Researcher: How does a nanobody grip a surface where water-loving acidic side chains lie among hydrophobic ones? The target is bacterial Immunity protein 35, or possibly one domain of it.

Target sequence: MSLWRFDQVPNAATLTTRQVLEEKKPILVAVHYASDHSWAFLCGTTDDEKDARVIRLGEAHLLDPTIAGISTLPPGHRAYRSLVGGPWTKEKIED

Starting nanobody: EVQLVESGGGVVQPGGSLRLSCVASRINFGLVRMAWYRQTPGNQRDWLATIILDVVQRYADSVKGRFTVSRDNAKNTVYLQMNSLRPEDTALYYCRDDMKGYWGQGTLVTVSS

Predicted starting complex, target first:
Amino acid sequence: MSLWRFDQVPNAATLTTRQVLEEKKPILVAVHYASDHSWAFLCGTTDDEKDARVIRLGEAHLLDPTIAGISTLPPGHRAYRSLVGGPWTKEKIED
Amino acid sequence: EVQLVESGGGVVQPGGSLRLSCVASRINFGLVRMAWYRQTPGNQRDWLATIILDVVQRYADSVKGRFTVSRDNAKNTVYLQMNSLRPEDTALYYCRDDMKGYWGQGTLVTVSS
């Protein structure tokens, strides 16, 4: 069983995409928001508002346990990878 | 590209109410994650509230119970309803598209007796 590595609780609201949930597209982008310390885990294949979905952080982790590897991403940062299980490239979100 | 225009600021007495509006221009990404901030001279911008789609609203402790964030998708507009205003709420109020990092120009709120 994977150890829970996030500072946020599993029930925390988390942004994702329809493609991740319904089309099983891989999670390739992670965002840790500075304002409320919430997360997004996105496919990187859409920027259409209609594709946005809210789930629990624990549900995102169940879909792809490898997101635990980005759990230490500081607030106000974004990360991306080219494939599931691959290395994350991190960057600070410009104000 | 997003352009955000805040409006609805003004002068009100303590205990009064104002509703701020933030209208977004046409964009590819829409208003998925929008937030309100405020700033007093010489200080950093303080986060106040976040709205994600129309399902999640979060508030800073300083405004919880007094401020309400909402949205009208037909108008591409996010609102901040501010009740029970205090002199400490005097500030320049900004909306922000937290997904893209875009800021509006701000609308001034002055709470003064």

Modeller: It has to offer polar partners to the charges while covering the hydrophobic parts. Every structure and binding outcome here is computed, not measured. Numbering runs sequentially along each chain, without an antibody scheme.

Researcher: The first candidate is L53K+D98E, in the binder's CDR2 and CDR3. What do the old residues touch?

Modeller: That is unknown, since the starting nanobody has no reliable placement. The pair is predicted to improve binding and becomes the baseline. K53 rests on the target's A52 and hydrogen bonds to its backbone, though near the like charge of target R53. E98 lies against target Y33 and hydrogen bonds to S35. Longer polar side chains may reach these partners better, but neither replacement can be credited alone.

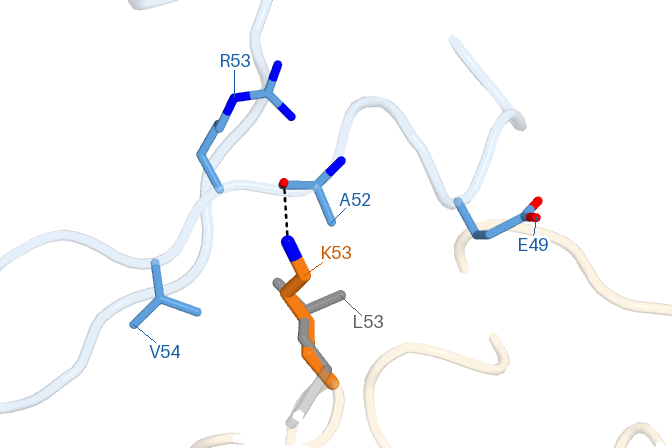
L53K near target E49, A52, R53 and V54, with the old side chain gray, the new one orange and target residues blue. Dashes in these pictures mark polar contacts in a single prediction; the text follows the consensus of the predictions, so the two can differ.

Researcher: What about I52S+V56L in CDR2?

Modeller: I52 grazes the target's L15 and V54, while V56 sits against its A13. Together the replacements are expected to hurt badly, and no dependable complex emerges. Serine removes hydrophobic bulk and leucine may crowd A13; either could be responsible.

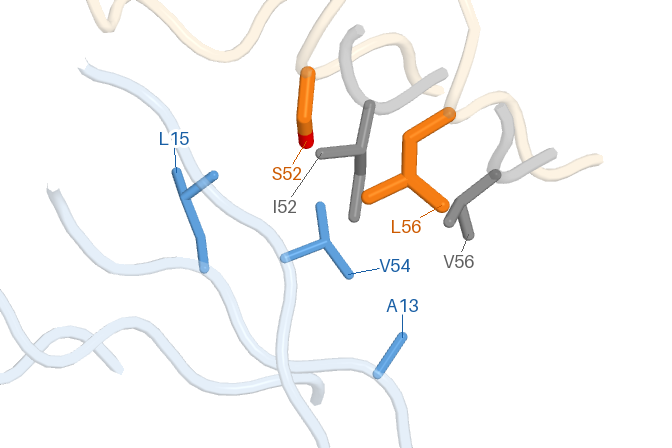
I52S and V56L beside target A13, L15 and V54.

Researcher: And I27R, where the CDR1 isoleucine leans on the target's E49?

Modeller: Predicted binding stays about the same, so I27 remains. Arginine could pair with the glutamate, yet only brushes it. Binder K100 gains a salt bridge to target D47 while binder F29 loses contact with target L15, so gains and losses may cancel.

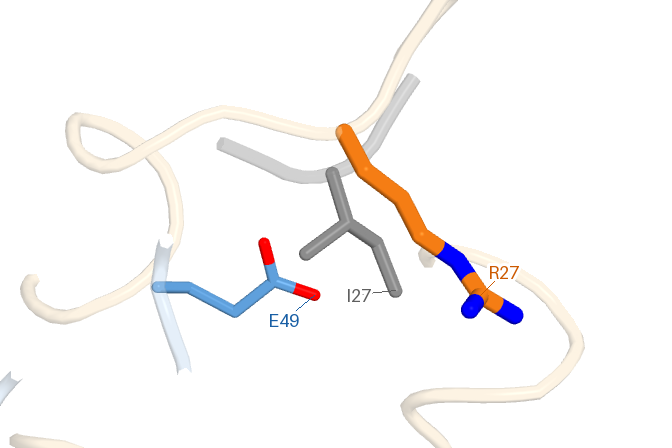
I27R beside target E49.

Researcher: R58 in CDR2 lies against the target's D36 and forms a salt bridge with it. What does R58N do?

Modeller: It is expected to make little difference and is not kept. Asparagine still touches D36 and hydrogen bonds to it, which suggests that a neutral polar partner suffices here.

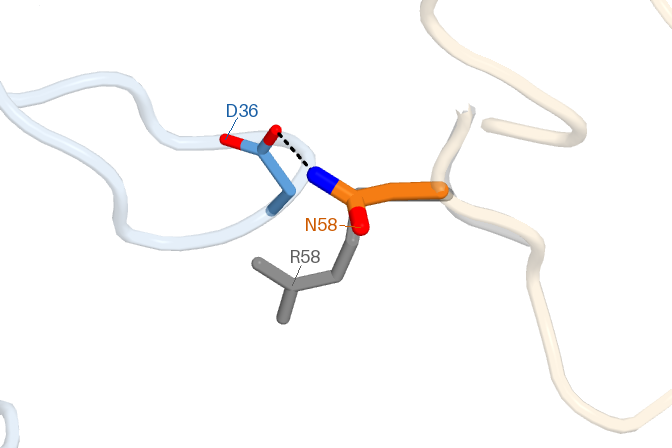
R58N beside target D36.

Researcher: Suppose the candidate is R33A+R58N.

Modeller: Besides R58's link to D36, this changes CDR1's R33, which packs against target Y33, hydrogen bonds to S35 and S38, and also forms a salt bridge with D36. The pair is predicted to weaken binding sharply, leaving the placement uncertain. Since R58N alone is tolerated, R33A is the likely cause, although losing both charges near D36 could compound it.

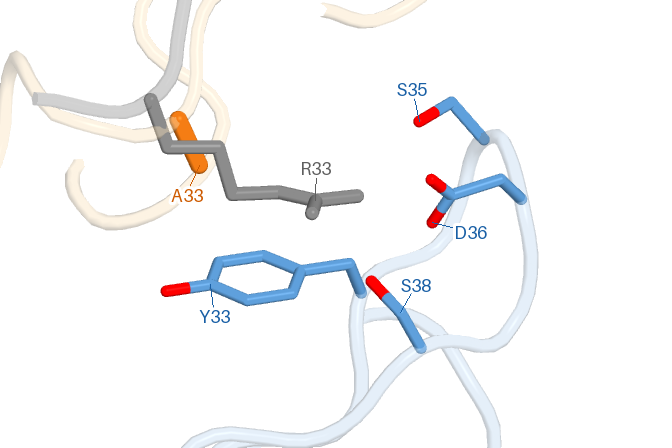
R33A among target Y33, S35, D36 and S38.

Researcher: Then R33S alone, at that same cluster of target residues?

Modeller: That is predicted to impair binding severely, again without a credible complex. This isolates position 33. Serine can hydrogen bond, but presumably lacks the reach and charge that let arginine engage the whole cluster.

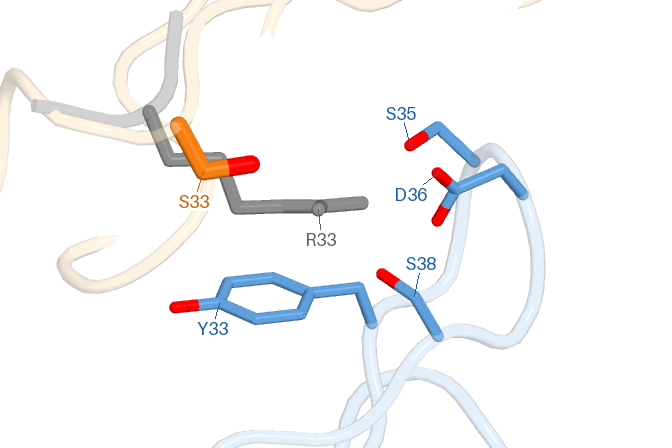
R33S among target Y33, S35, D36 and S38.

Researcher: How does I52G fare, given the isoleucine's light contact with target L15 and V54?

Modeller: It is expected to hurt greatly, and the nanobody finds no settled position. Such faint contacts do not explain that. The isoleucine may support CDR2's shape, which would also fit the earlier candidate containing I52S.

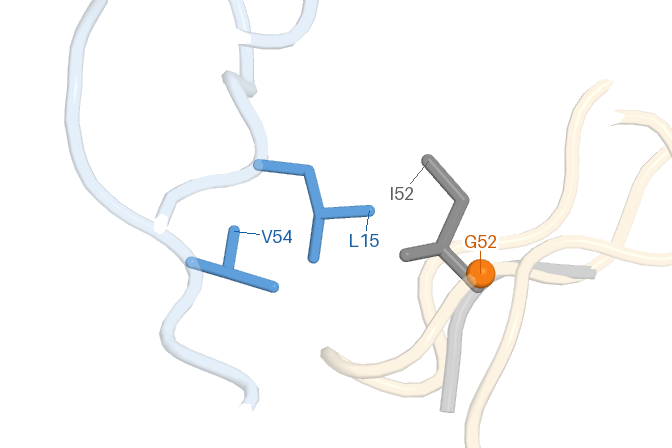
I52G laid onto the baseline's pose, near target L15 and V54.

Researcher: R96 in CDR3 only skims the target's I93 and E94. What happens with R96E?

Modeller: The prediction is much weaker binding, with no trustworthy placement. The old contacts are too slight to account for it. Reversing the charge near target E94 and D95 may cause repulsion, or it may disturb the binder's own loop.

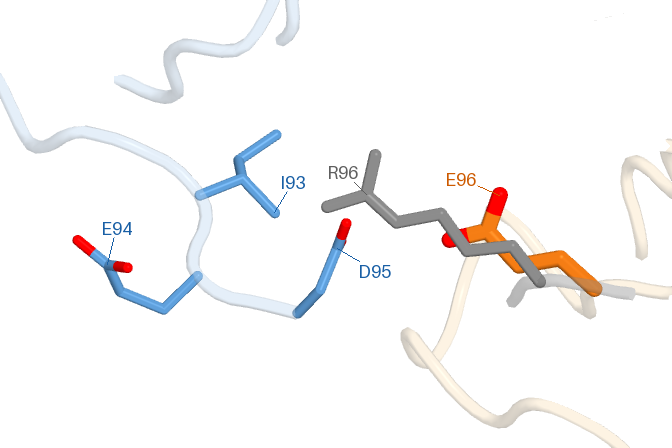
R96E near target I93, E94 and D95.

Researcher: What of R26S+N28S in CDR1?

Modeller: R26 has no lasting contact with the target, and N28 rests on its D47. Binding is predicted to be essentially unchanged, and the baseline stands. S26 stays out of contact, while S28 brushes target D47 and E49. Both positions appear peripheral.

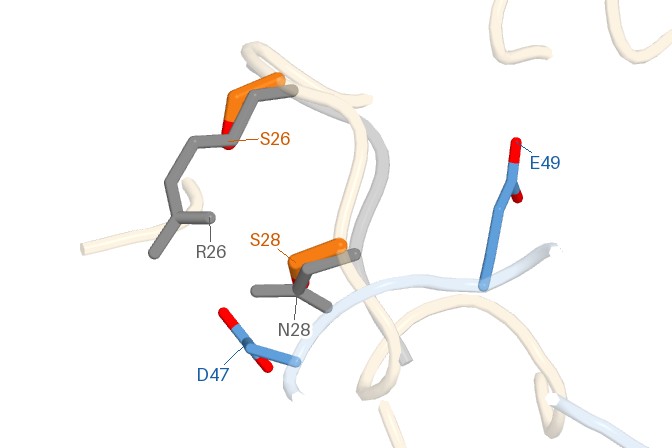
R26S and N28S, with target D47 and E49.

Researcher: And F29H+R33L, also in CDR1?

Modeller: F29 nestles among the target's L15, T17, L42, T46, D47, D48 and A52, with a hydrogen bond between its backbone and D47's. R33 holds the cluster around target D36. This candidate is expected to hurt heavily and yields no reliable pose. Histidine may be too polar for that pocket, but losing R33 could explain everything.

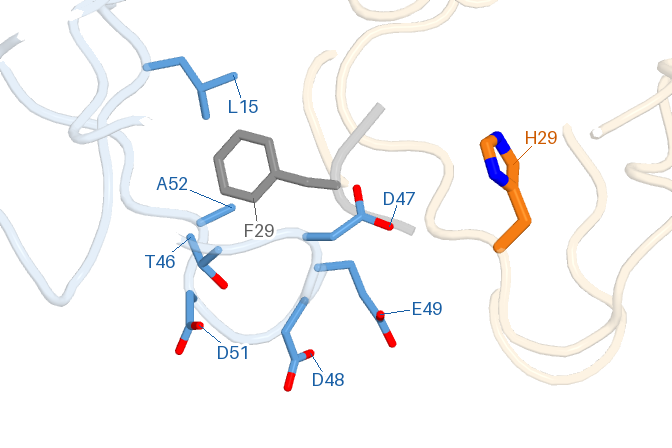
F29H laid onto the baseline's pose, among target L15, T46, D47, D48, E49 and A52.

Researcher: Consider F29Y+E98Y, with F29 in that pocket and E98 against target Y33 and S35.

Modeller: These replacements are predicted to impair binding strongly, and the complex is left undefined. The added hydroxyl may not fit the pocket, or a ring at 98 may disrupt the bond to S35. The two effects cannot be separated.

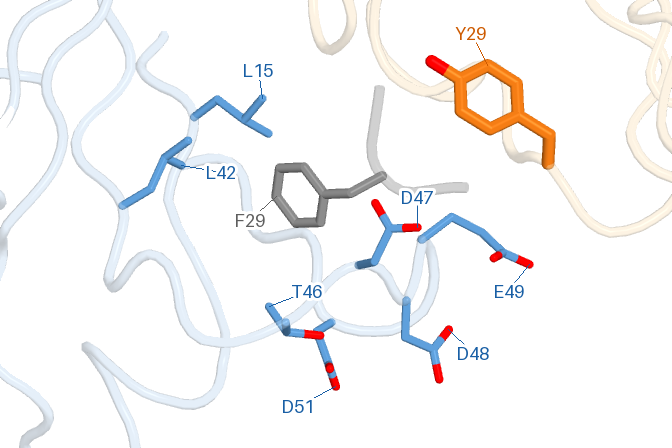
F29Y laid onto the baseline's pose, among target L15, L42, T46, D47, D48 and E49.

Researcher: V32 in CDR1 contacts the target's L15, E49 and A52. What does V32A do?

Modeller: It is predicted to strengthen binding greatly and joins the baseline. Alanine touches only L15, but its neighbours rearrange. Binder L31 meets target E49, and binder K53 moves its hydrogen bond from the backbone of A52 to that of E49, also reaching target V54. Less bulk probably lets the loops settle against the target's short helix.

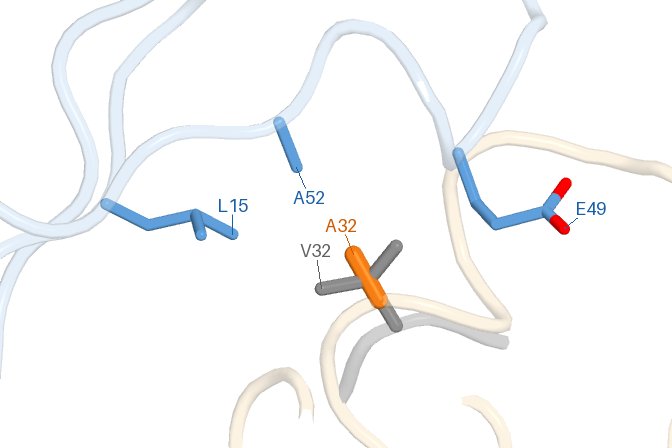
V32A beside target L15, E49 and A52.

Researcher: With L31 now against target E49, what about L31Y?

Modeller: Tyrosine is expected to help and is carried forward. It also lies on E49, and binder I27 and K53 now pack there too, while framework W47 meets target D36. A broad ring with a polar tip plausibly suits an acidic surface better than leucine does.

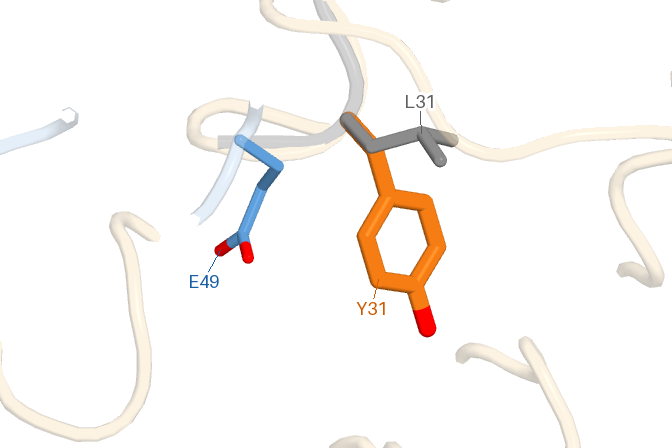
L31Y beside target E49.

Researcher: And Y31N, at the same contact with E49?

Modeller: Asparagine is predicted to weaken binding, so tyrosine stays. N31 still touches E49, but binder A32, W47 and K53 lose their packing on target L15, D36 and E49 respectively. K53 also ends up near the target's positive R53. The ring's size, beyond mere polarity, seems to matter.

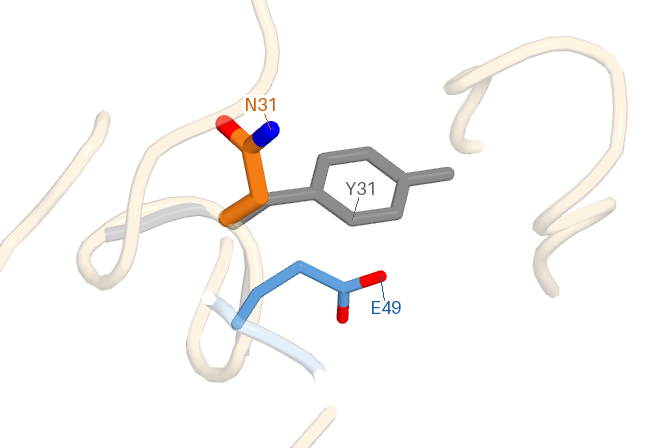
Y31N beside target E49.

Researcher: M99 in CDR3 lies on target L42, and its backbone hydrogen bonds to target R78. How does M99F compare?

Modeller: No real change in binding is predicted, and methionine is retained. Phenylalanine keeps both interactions and adds target V31, while binder A32 loses target L15. Either hydrophobic side chain apparently serves.

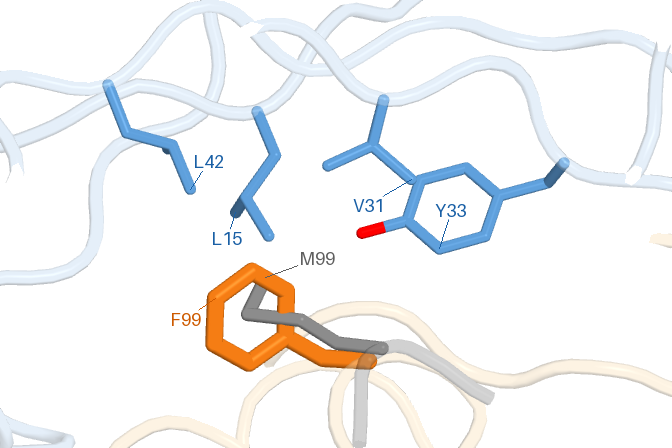
M99F among target L15, V31, Y33 and L42.

Researcher: What about A32L, where the alanine touches target L15?

Modeller: Leucine is expected to hurt considerably, with no convincing placement. Alanine ranks above both valine and leucine here, so space is probably tight.

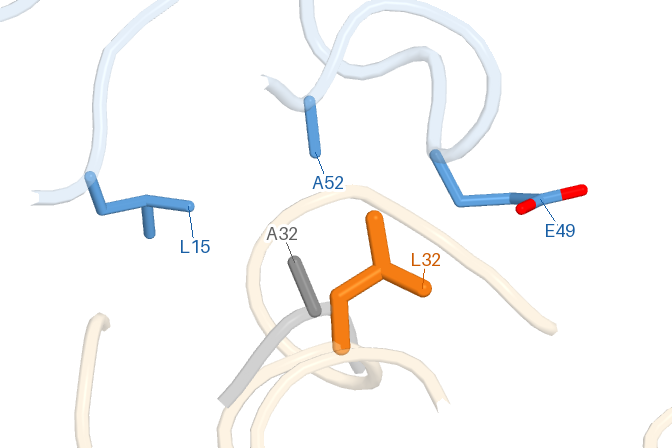
A32L beside target L15, E49 and A52.

Researcher: K100 in CDR3 has a salt bridge to target D47. What follows from K100N?

Modeller: Predicted binding holds about level, and the replacement is not adopted. Asparagine gives up the bridge and merely grazes target R78 and I93. The charge pair may be too exposed to water to contribute much.

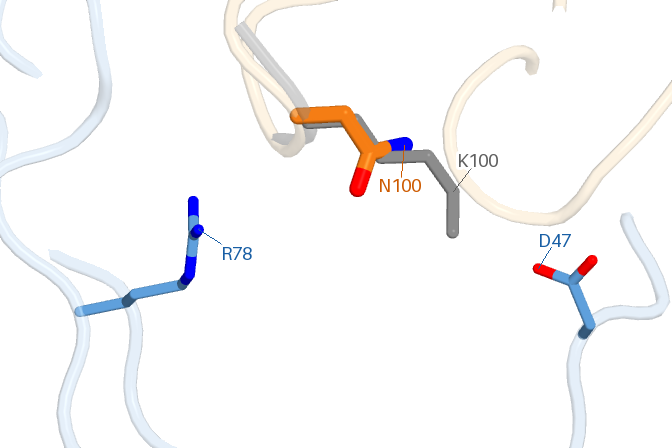
K100N with target D47 and R78.

Researcher: And E98M, replacing the glutamate that packs on target Y33 and hydrogen bonds to S35?

Modeller: It is predicted to impair binding markedly, so E98 stays. Methionine keeps the Y33 contact but cannot sustain the hydrogen bond. Farther away, binder F29 loses a backbone bond to target D47, and binder A32 and K53 lose packing. The carboxylate probably helps align the interface, consistent with the candidate containing E98Y.

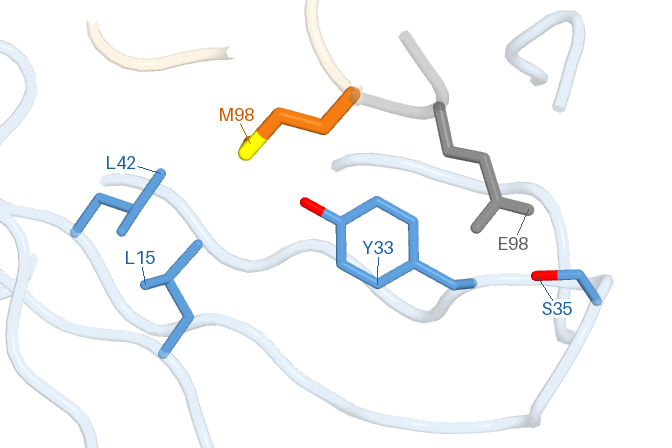
E98M among target L15, Y33, S35 and L42.

Researcher: Which design comes out best overall?

Modeller: The one with L31Y+V32A+L53K+D98E. It is predicted to bind far better than the start, with a confidently modelled interface in which binder K53 and framework R71 both form salt bridges to target E49.

Final nanobody: EVQLVESGGGVVQPGGSLRLSCVASRINFGYARMAWYRQTPGNQRDWLATIIKDVVQRYADSVKGRFTVSRDNAKNTVYLQMNSLRPEDTALYYCRDEMKGYWGQGTLVTVSS

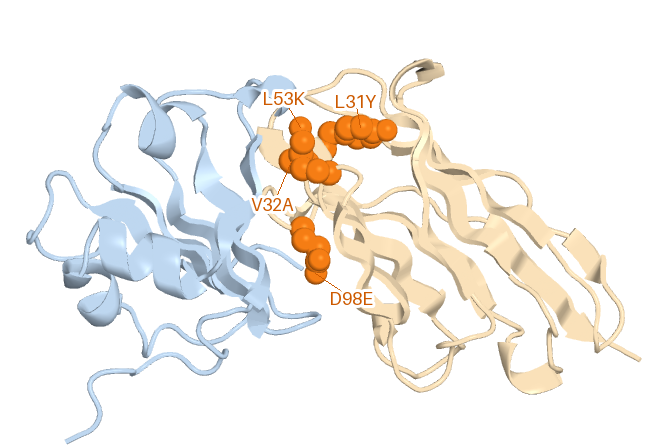
The final complex, with the target pale blue, the binder pale orange and the side chains that differ from the start as orange spheres.

Researcher: So what does this target want from a binder?

Modeller: The predictions favor arginine at binder position 33 and glutamate at 98, engaging the target's polar patch around Y33 and S35. Toward target E49 and L15, they favor a small alanine at 32 and a broad tyrosine at 31. Lysine at 53 and phenylalanine at 29 fit their surroundings well, though neither is tested alone. Position 99 accepts either methionine or phenylalanine, and 26, 27, 28, 58 and 100 tolerate the replacements tried.

They disfavor bulk at 32, a small polar residue at 31, shortening R33, losing the carboxylate at 98, stripping away I52's side chain and making 96 acidic. On this acidic surface, fit and well-placed polar groups appear to count for more than the number of salt bridges.